Biochemist: A histidine stands out at this site on glutamate mutase sigma subunit 2, in a loop just ahead of a helix rich in valine and isoleucine.

The target is: MRTVILGVIGSDAHVVGITILERAFEAAGFNVVNLGVQSSQSEFIDAADEHDAEAILVSSLYGHAEQDCQGFQQQINEAGLDVTTYIGGNLAVGQDSFEETRETFKALGFDRVFNSETDPEEAIEALKADLGHRSREEASSEKVQLGS

The starting 70-residue minibinder is: SREERRRLRREAIRLFFEIDDPAAPFLEELDREAKRARGRRRRRLERAKRAFEEMLKAAVNAFLDFFDRQ

Predicted complex (target, then binder):
């Protein structure tokens, strides 16, 4: 069973979105470890390590995600984790377009970036594809762009 | 019908997001107060924060269980 870590990063306390995501991913056959709200980078990493997770799904609705995610990919690498990473929510700061926002979070190391209007089923299908491709390619990491 | 059930489910989800928006700043305030507190006051604030969070999660799950049941 594929294990996914899910949580809201930083000080953000929006509960409903991650609850709905958890239900959708569980219904799709994933084992979901839901960290809840107000989770730190180390909490995501420790949970991914403990549960041998294949993916980390980060939620943020407050527009502070860029700061909250600084150094996150480096910490994942230093922990020796080989995981797929997604981020979604209200990620833009100021007047940034979604395209600018996506480039920012891809530069931070996320494999995919979603906005708050993304249907959970889209993220589920993307993850199935990414994990299937990763398994066949071994040691190869491929970032799949959405909508670009 | 399945179509009608799916529509009502979407309406319920929209309502929960309308609740989440004002609830999140409240939980943030509880978190800030808990971090400034010590001893019994900290423990009480942490329990209140967790209880509110669990109440909202439970409500979401209960409503969605109803709509997802055969």
């Amino acid at each position: 069973m594929r294990t996914v870590i899910l949580g809201v990063i930083g000080s953000d306390a929006h509960v409903v979105g991650i609850t709905i995501l958890e239900r959708a991913f569980e219904a799709a056959g994933f084992n979901v470890v839901n960290l809840g709200v107000q989770s730190s980078q180390s909490e995501f990493i420790d949970a991914a390590d403990e549960h041998d997770a294949e993916a980390i799904l980060v939620s943020s609705l407050y527009g502070h995600a860029e700061q909250d995610c600084q150094g996150f990919q480096q910490q994942i690498n230093e922990a020796g984790l080989d995981v797929t990473t997604y981020i979604g929510g209200n990620l833009a700061v100021g007047q940034d377009s979604f395209e600018e926002t996506r480039e920012t979070f891809k530069a931070l190391g996320f494999d995919r970036v979603f906005n708050s209007e993304t249907d959970p089923e889209e993220a589920i299908e993307a993850l199935k594809a990414d994990l299937g491709h990763r398994s066949r390619e071994e040691a190869s990491s491929e970032k799949v762009q959405l909508g670009s | 019908s399945r179509e009608e059930r799916r529509r009502l489910r979407r309406e319920a989800i929209r309502l929960f997001f309308e609740i989440d928006d004002p609830a999140a700043p409240f939980l943030e305030e509880l978190d800030r107060e808990a971090k400034r507190a010590r001893g019994r006051r900290r423990r009480r604030l942490e329990r209140a924060k967790r209880a509110f969070e669990e109440m909202l999660k439970a409500a979401v799950n209960a409503f969605l269980d109803f709509f997802d049941r055969q």

How do they meet?

Structural biologist: Every structure and binding effect here is computed, not measured. The binder's first helix lies against that histidine, target H14, and reaches target Y62. Both binder helices flank target V16, and the second runs past target E22 and R23.

Biochemist: In the first helix, binder F17 touches target V16, G17 and I20. In the second, K57 touches target T19 and pairs with E22. How would binding shift with F17H+K57R?

Structural biologist: It would probably strengthen, so this becomes the working design. H17 retains only target V16, while R57 keeps the salt bridge and trades target T19 for N34. Arginine's reach may help, but neither mutation is isolated.

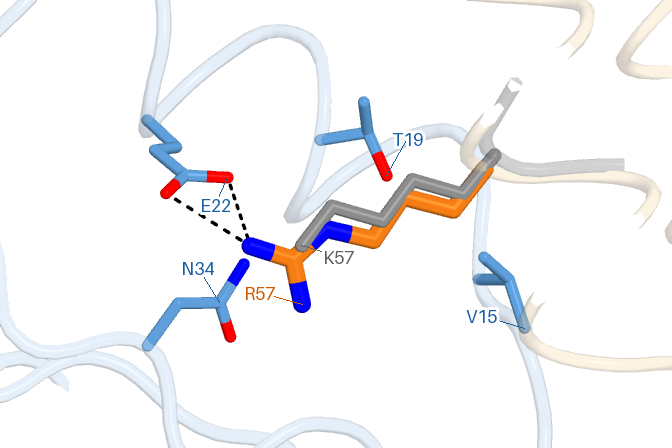
K57R near target T19, E22 and N34, with the old side chain gray, the new one orange and target residues blue. Dashes in these pictures mark polar contacts in a single prediction; the text follows the consensus of the predictions, so the two can differ.

Biochemist: Binder E28 touches target S11 and Y62, close to the like-charged D12, and binder L56 covers target V15 and V16. Will the target be bound less tightly after E28M+L56G?

Structural biologist: Yes, the prediction is less tightly, so both are dropped. M28 keeps both contacts, but G56 only grazes target V15, which binder R57 now reaches. Glycine probably leaves a hydrophobic gap and loosens the second helix.

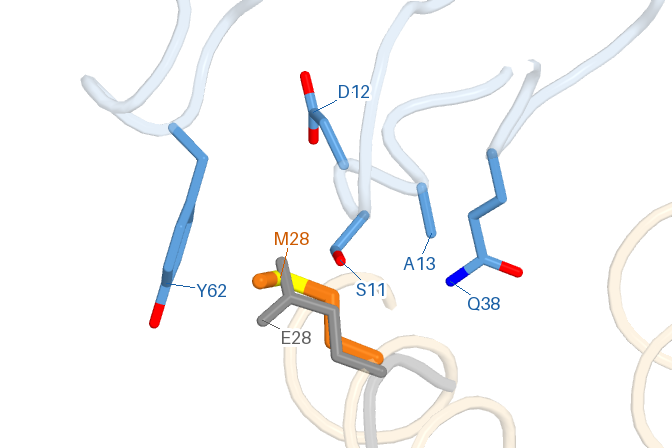
E28M beside target S11, D12 and Y62.

Biochemist: Binder A37 sits in the connecting loop without steady target contact, and V60 rests against target V16 and T19. Would E28M+A37S+V60T hurt how the binder sticks?

Structural biologist: No, likely no real effect, and the working design stands. M28 touches target S11, D12 and Y62, while T60 loses target V16. Relieved repulsion might offset that loss, or both effects may be small.

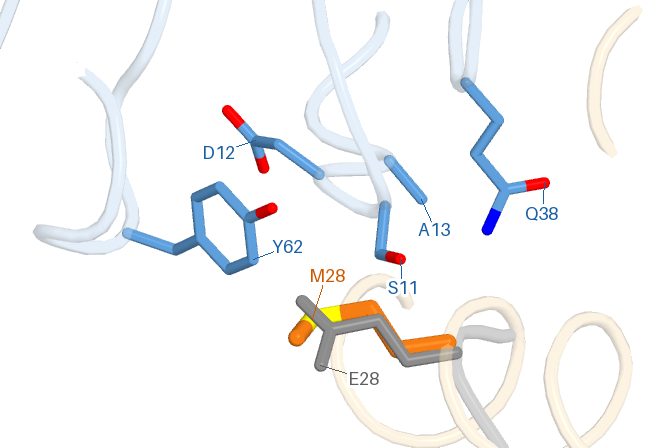
E28M among target S11, D12, A13, Q38 and Y62.

Biochemist: Beyond L56, binder N61 hydrogen-bonds to target R23, and binder D65 forms a salt bridge with it. Following L56I+N61Q+D65P, how does the binder compare with the working design?

Structural biologist: It is predicted to bind worse and is set aside. I56 retains only target V15, Q61 switches to target E22, P65 touches target R23 without pairing charges, and binder L64 loses that arginine. Proline probably distorts the helix too.

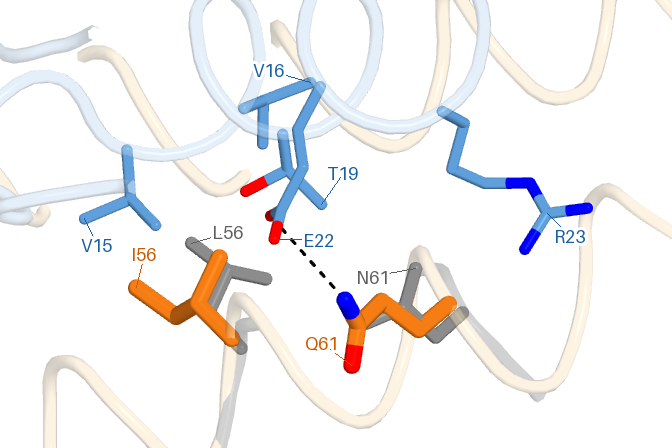
N61Q and L56I with target V15, V16, E22 and R23.

Biochemist: Binder D20 lies against target H14 and hydrogen-bonds to the backbone of V15 and V16. Binder D31 touches target Q38, and binder E53 touches target V15 and bonds to the V37 backbone. What would D20R+D31H+E53L do to binding?

Structural biologist: It would likely weaken greatly, so nothing is kept. No reliable bound arrangement emerges, leaving no contacts to read. I suspect D20R, because aspartate suits the exposed backbone NH groups at the start of the target helix and arginine does not, but this trial cannot separate the three.

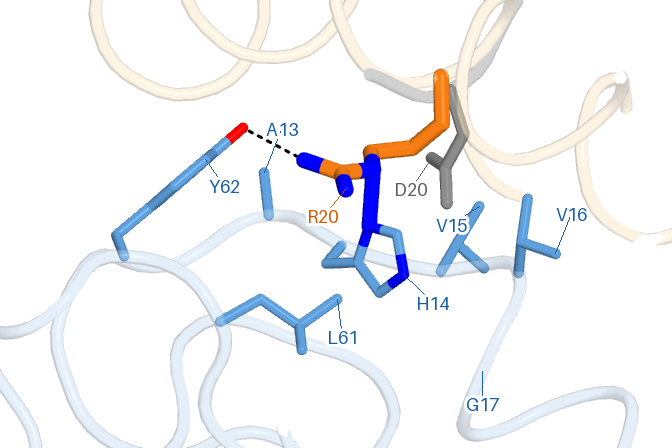
D20R with target H14, V15, V16 and G17.

Biochemist: Binder E28 still sits by target S11 and Y62, and binder E53 by target V15 and V37. Will the hold be looser after E28L+E53F?

Structural biologist: Yes, it is expected to be looser, so both glutamates stay. L28 keeps its neighbors. F53 spreads over target V15, I18, G36 and V37 but loses the backbone bond, and binder K49 loses its bond to target Q38. Binder R50 gains one to target L35, while binder R9 nears the like-charged target R23. The ring may be bulky enough to shift the binder.

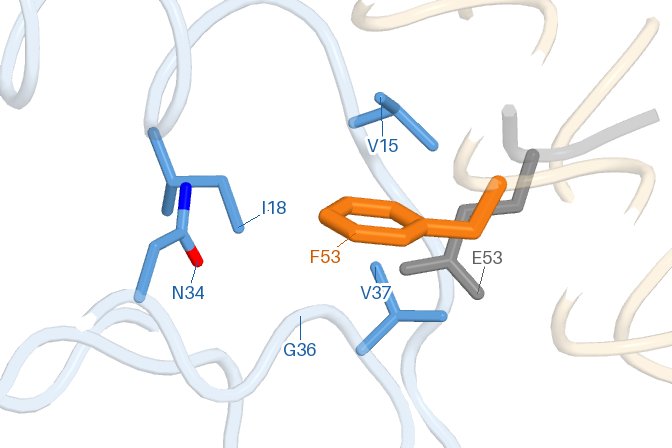
E53F against target V15, I18, G36 and V37.

Biochemist: Binder L64 and D65 both engage target R23, across the site from binder E28. Would E28T+L64M+D65W harm binding?

Structural biologist: Yes, it's predicted to hurt badly, and none is retained. T28 hydrogen-bonds to target S11 and Y62, and M64 still meets target R23. But W65 has no lasting contact, binder N61 loses its bond, and first-helix contacts rearrange. Losing two polar links to target R23 is a plausible cause.

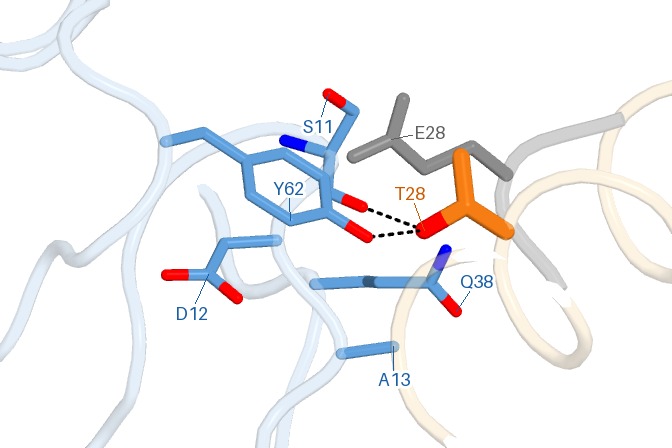
E28T beside target S11, D12 and Y62.

Biochemist: In the first helix, binder P25 just brushes target Y62, and binder D31 leans on target Q38. How does P25V+D31N compare with the working design?

Structural biologist: Its modelled binding is worse, so it is discarded. V25 makes no stable contact, and N31 still meets target Q38. Binder H17 and L56 both lose target V16, with H17 moving to target I20. Replacing proline may alter how the helix sits.

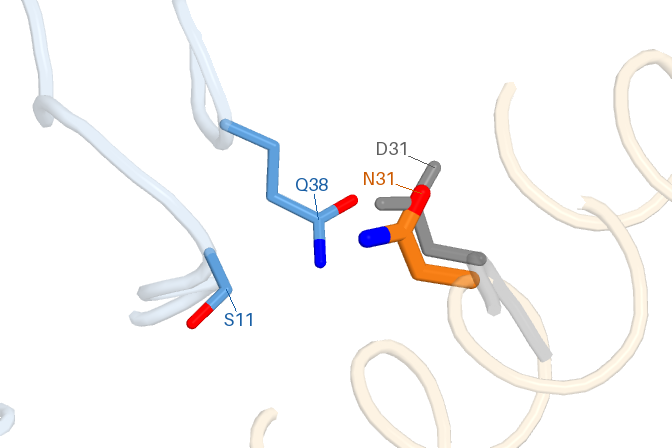
D31N with target S11 and Q38.

Biochemist: Binder F16 touches target V16, binder E28 remains near target D12, and binder K49 bonds to target Q38. How would binding respond to F16L+E28M+K49H?

Structural biologist: It would probably strengthen, and all three carry forward. L16 keeps target V16, M28 keeps target S11 and Y62, and H49 bonds to target Q38, though binder D21 loses target H14 and binder L56 loses target V16. Removing repulsion may contribute, but earlier trials containing E28M show no gain, so the contacts don't settle it.

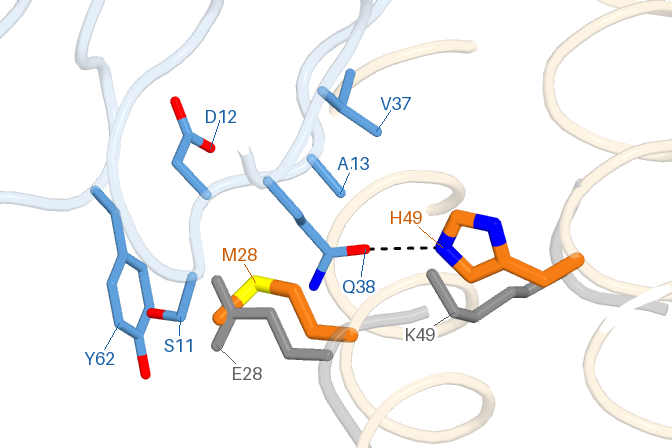
E28M and K49H with target S11, D12, Q38 and Y62.

Biochemist: Binder F26 has no steady target partner, while E53 touches target V15 and bonds to V37. Will the target be held less tightly after F26V+E53V?

Structural biologist: No, more tightly by prediction, making this the working design. V26 stays off the target, and V53 touches only target V15. Binder D21 regains target H14, while binder R57 loses target N34. A compact hydrophobic side chain may suit position 53, though F26V could act indirectly.

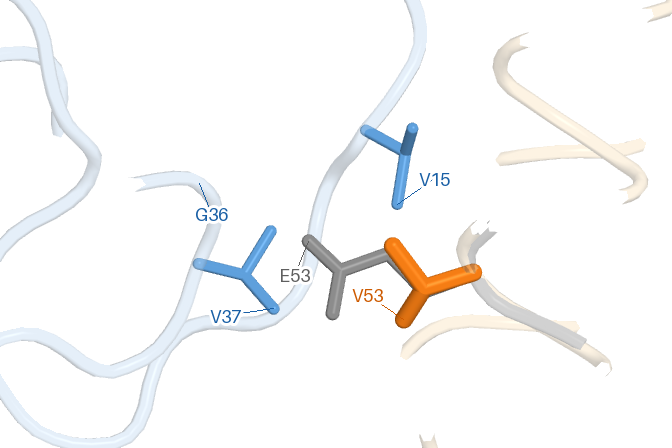
E53V near target V15, G36 and V37.

Biochemist: With binder D21 bonded to target H14, and binder V60 against target V16 and T19, would D21N+V60I hurt?

Structural biologist: Yes, it's predicted to, so neither stays. Both new residues keep those contacts, but binder V53 loses target V15, binder L64 loses a backbone bond to target R23, and binder R9 approaches that arginine. Extra bulk or lost charge might nudge the binder out of place.

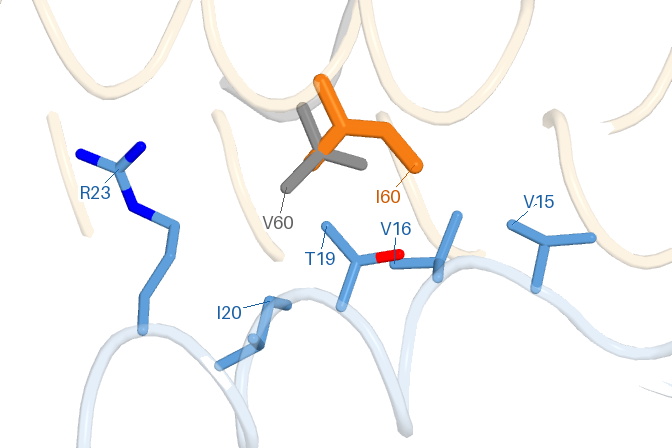
V60I among target V16, T19 and I20.

Biochemist: Binder D31 touches target Q38, and binder H49 hydrogen-bonds to it. Following D31E+H49F, how does binding compare?

Structural biologist: It is computed to be worse, leaving the working design unchanged. E31 keeps its contact, and F49 touches target V37 and Q38 without that bond. Binder M28 loses target S11, and binder L64 its backbone bond. The target glutamine probably prefers a polar partner.

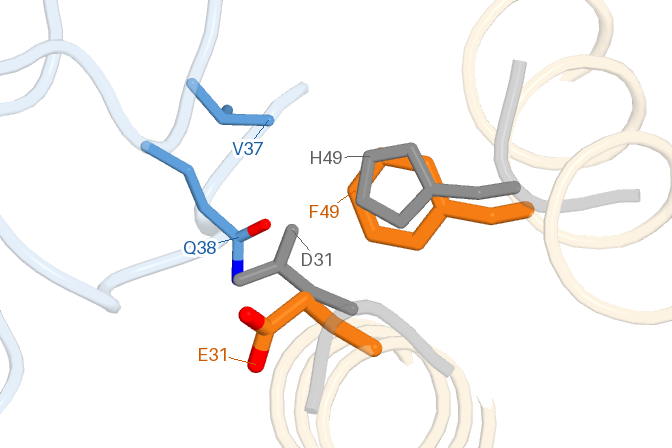
H49F and D31E beside target V37 and Q38.

Biochemist: Binder L27 rests on target A13, binder A37 is off the interface, and binder V60 meets target V16 and T19. How would binding shift with L27I+A37S+V60T?

Structural biologist: It would probably not shift, so none is adopted. I27 keeps target A13, S37 stays clear, and T60 retains only target T19. These similarly sized replacements seem tolerated.

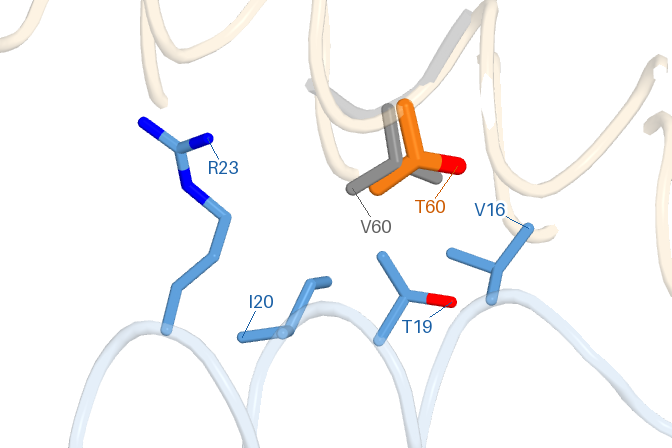
V60T with target V16, T19, I20 and R23.

Biochemist: Binder L27 and M28 cover target A13, S11 and Y62, while binder L64 meets target R23. Will binding be weaker after L27Q+M28L+L64N?

Structural biologist: Yes, far weaker in the prediction, so all are dropped. L28 adds target A13 and Q38, but Q27 and N64 scarcely reach their partners. Binder H49 loses its hydrogen bond, and binder D65 and D68 lose their salt bridges to target R23. The original leucines may seat the helices so those polar links can form.

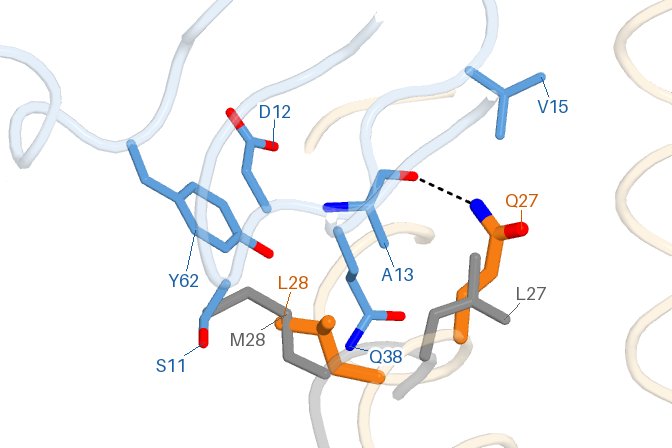
M28L and L27Q near target S11, A13, Q38 and Y62.

Biochemist: Binder R38, in the loop, has no lasting target contact, and V60 still touches target V16 and T19. Would R38G+V60T impair binding?

Structural biologist: No, likely no real effect, and the working design stands. G38 stays clear, and T60 again gives up target V16, suggesting that this particular contact is dispensable.

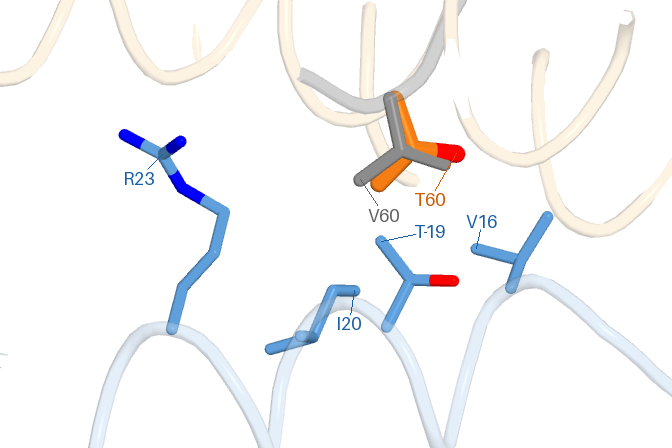
V60T beside target V16 and T19.

Biochemist: Binder E11 and F63, one in each helix, lack steady target contacts, while L27 touches target A13. How does E11R+L27I+F63T compare with the working design?

Structural biologist: It is predicted to bind better and is kept. I27 retains target A13, and R11 and T63 stay off the target. Binder V60 and L64 gain target I20, the backbone bond to target R23 passes from binder L64 to N61, and binder D68 loses its salt bridge. The earlier trial containing L27I is neutral, so the other mutations may help the second helix settle.

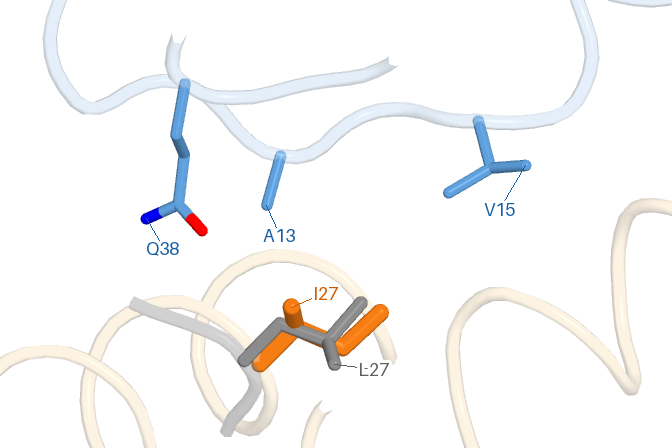
L27I with target A13, V15 and Q38.

Biochemist: Which design is best overall?

Structural biologist: That one, with a confidently modelled interface and far better predicted binding than the start. It carries E11R+F16L+F17H+F26V+L27I+E28M+K49H+E53V+K57R+F63T.

Its sequence is: SREERRRLRRRAIRLLHEIDDPAAPVIMELDREAKRARGRRRRRLERAHRAFVEMLRAAVNATLDFFDRQ

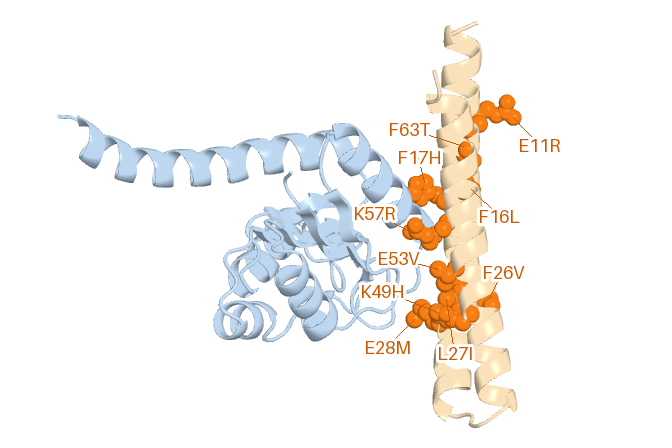
The whole final complex, target pale blue and binder pale orange, with side chains that differ from the start as orange spheres.

Biochemist: What does this target want from a binder?

Structural biologist: The predictions favor a hydrophobic center with polar anchors, though every trial combines mutations, so individual roles are inferred. Binder I13, L16, V53, L56, V60 and L64 cover target V15, V16 and I20 with aliphatic side chains, while binder A24, I27 and M28 meet the target loops.

Around them, the favored anchors are binder D20 at the start of the target helix, D21 at target H14, polar D31 and H49 at target Q38, positive R57 at target E22, and N61 with acidic D65 at target R23.

The predictions disfavor combinations that reverse the charge at binder position 20, put glycine at 56 or phenylalanine at 49 or 53, make 27 and 64 polar, or strip target R23 of its partners.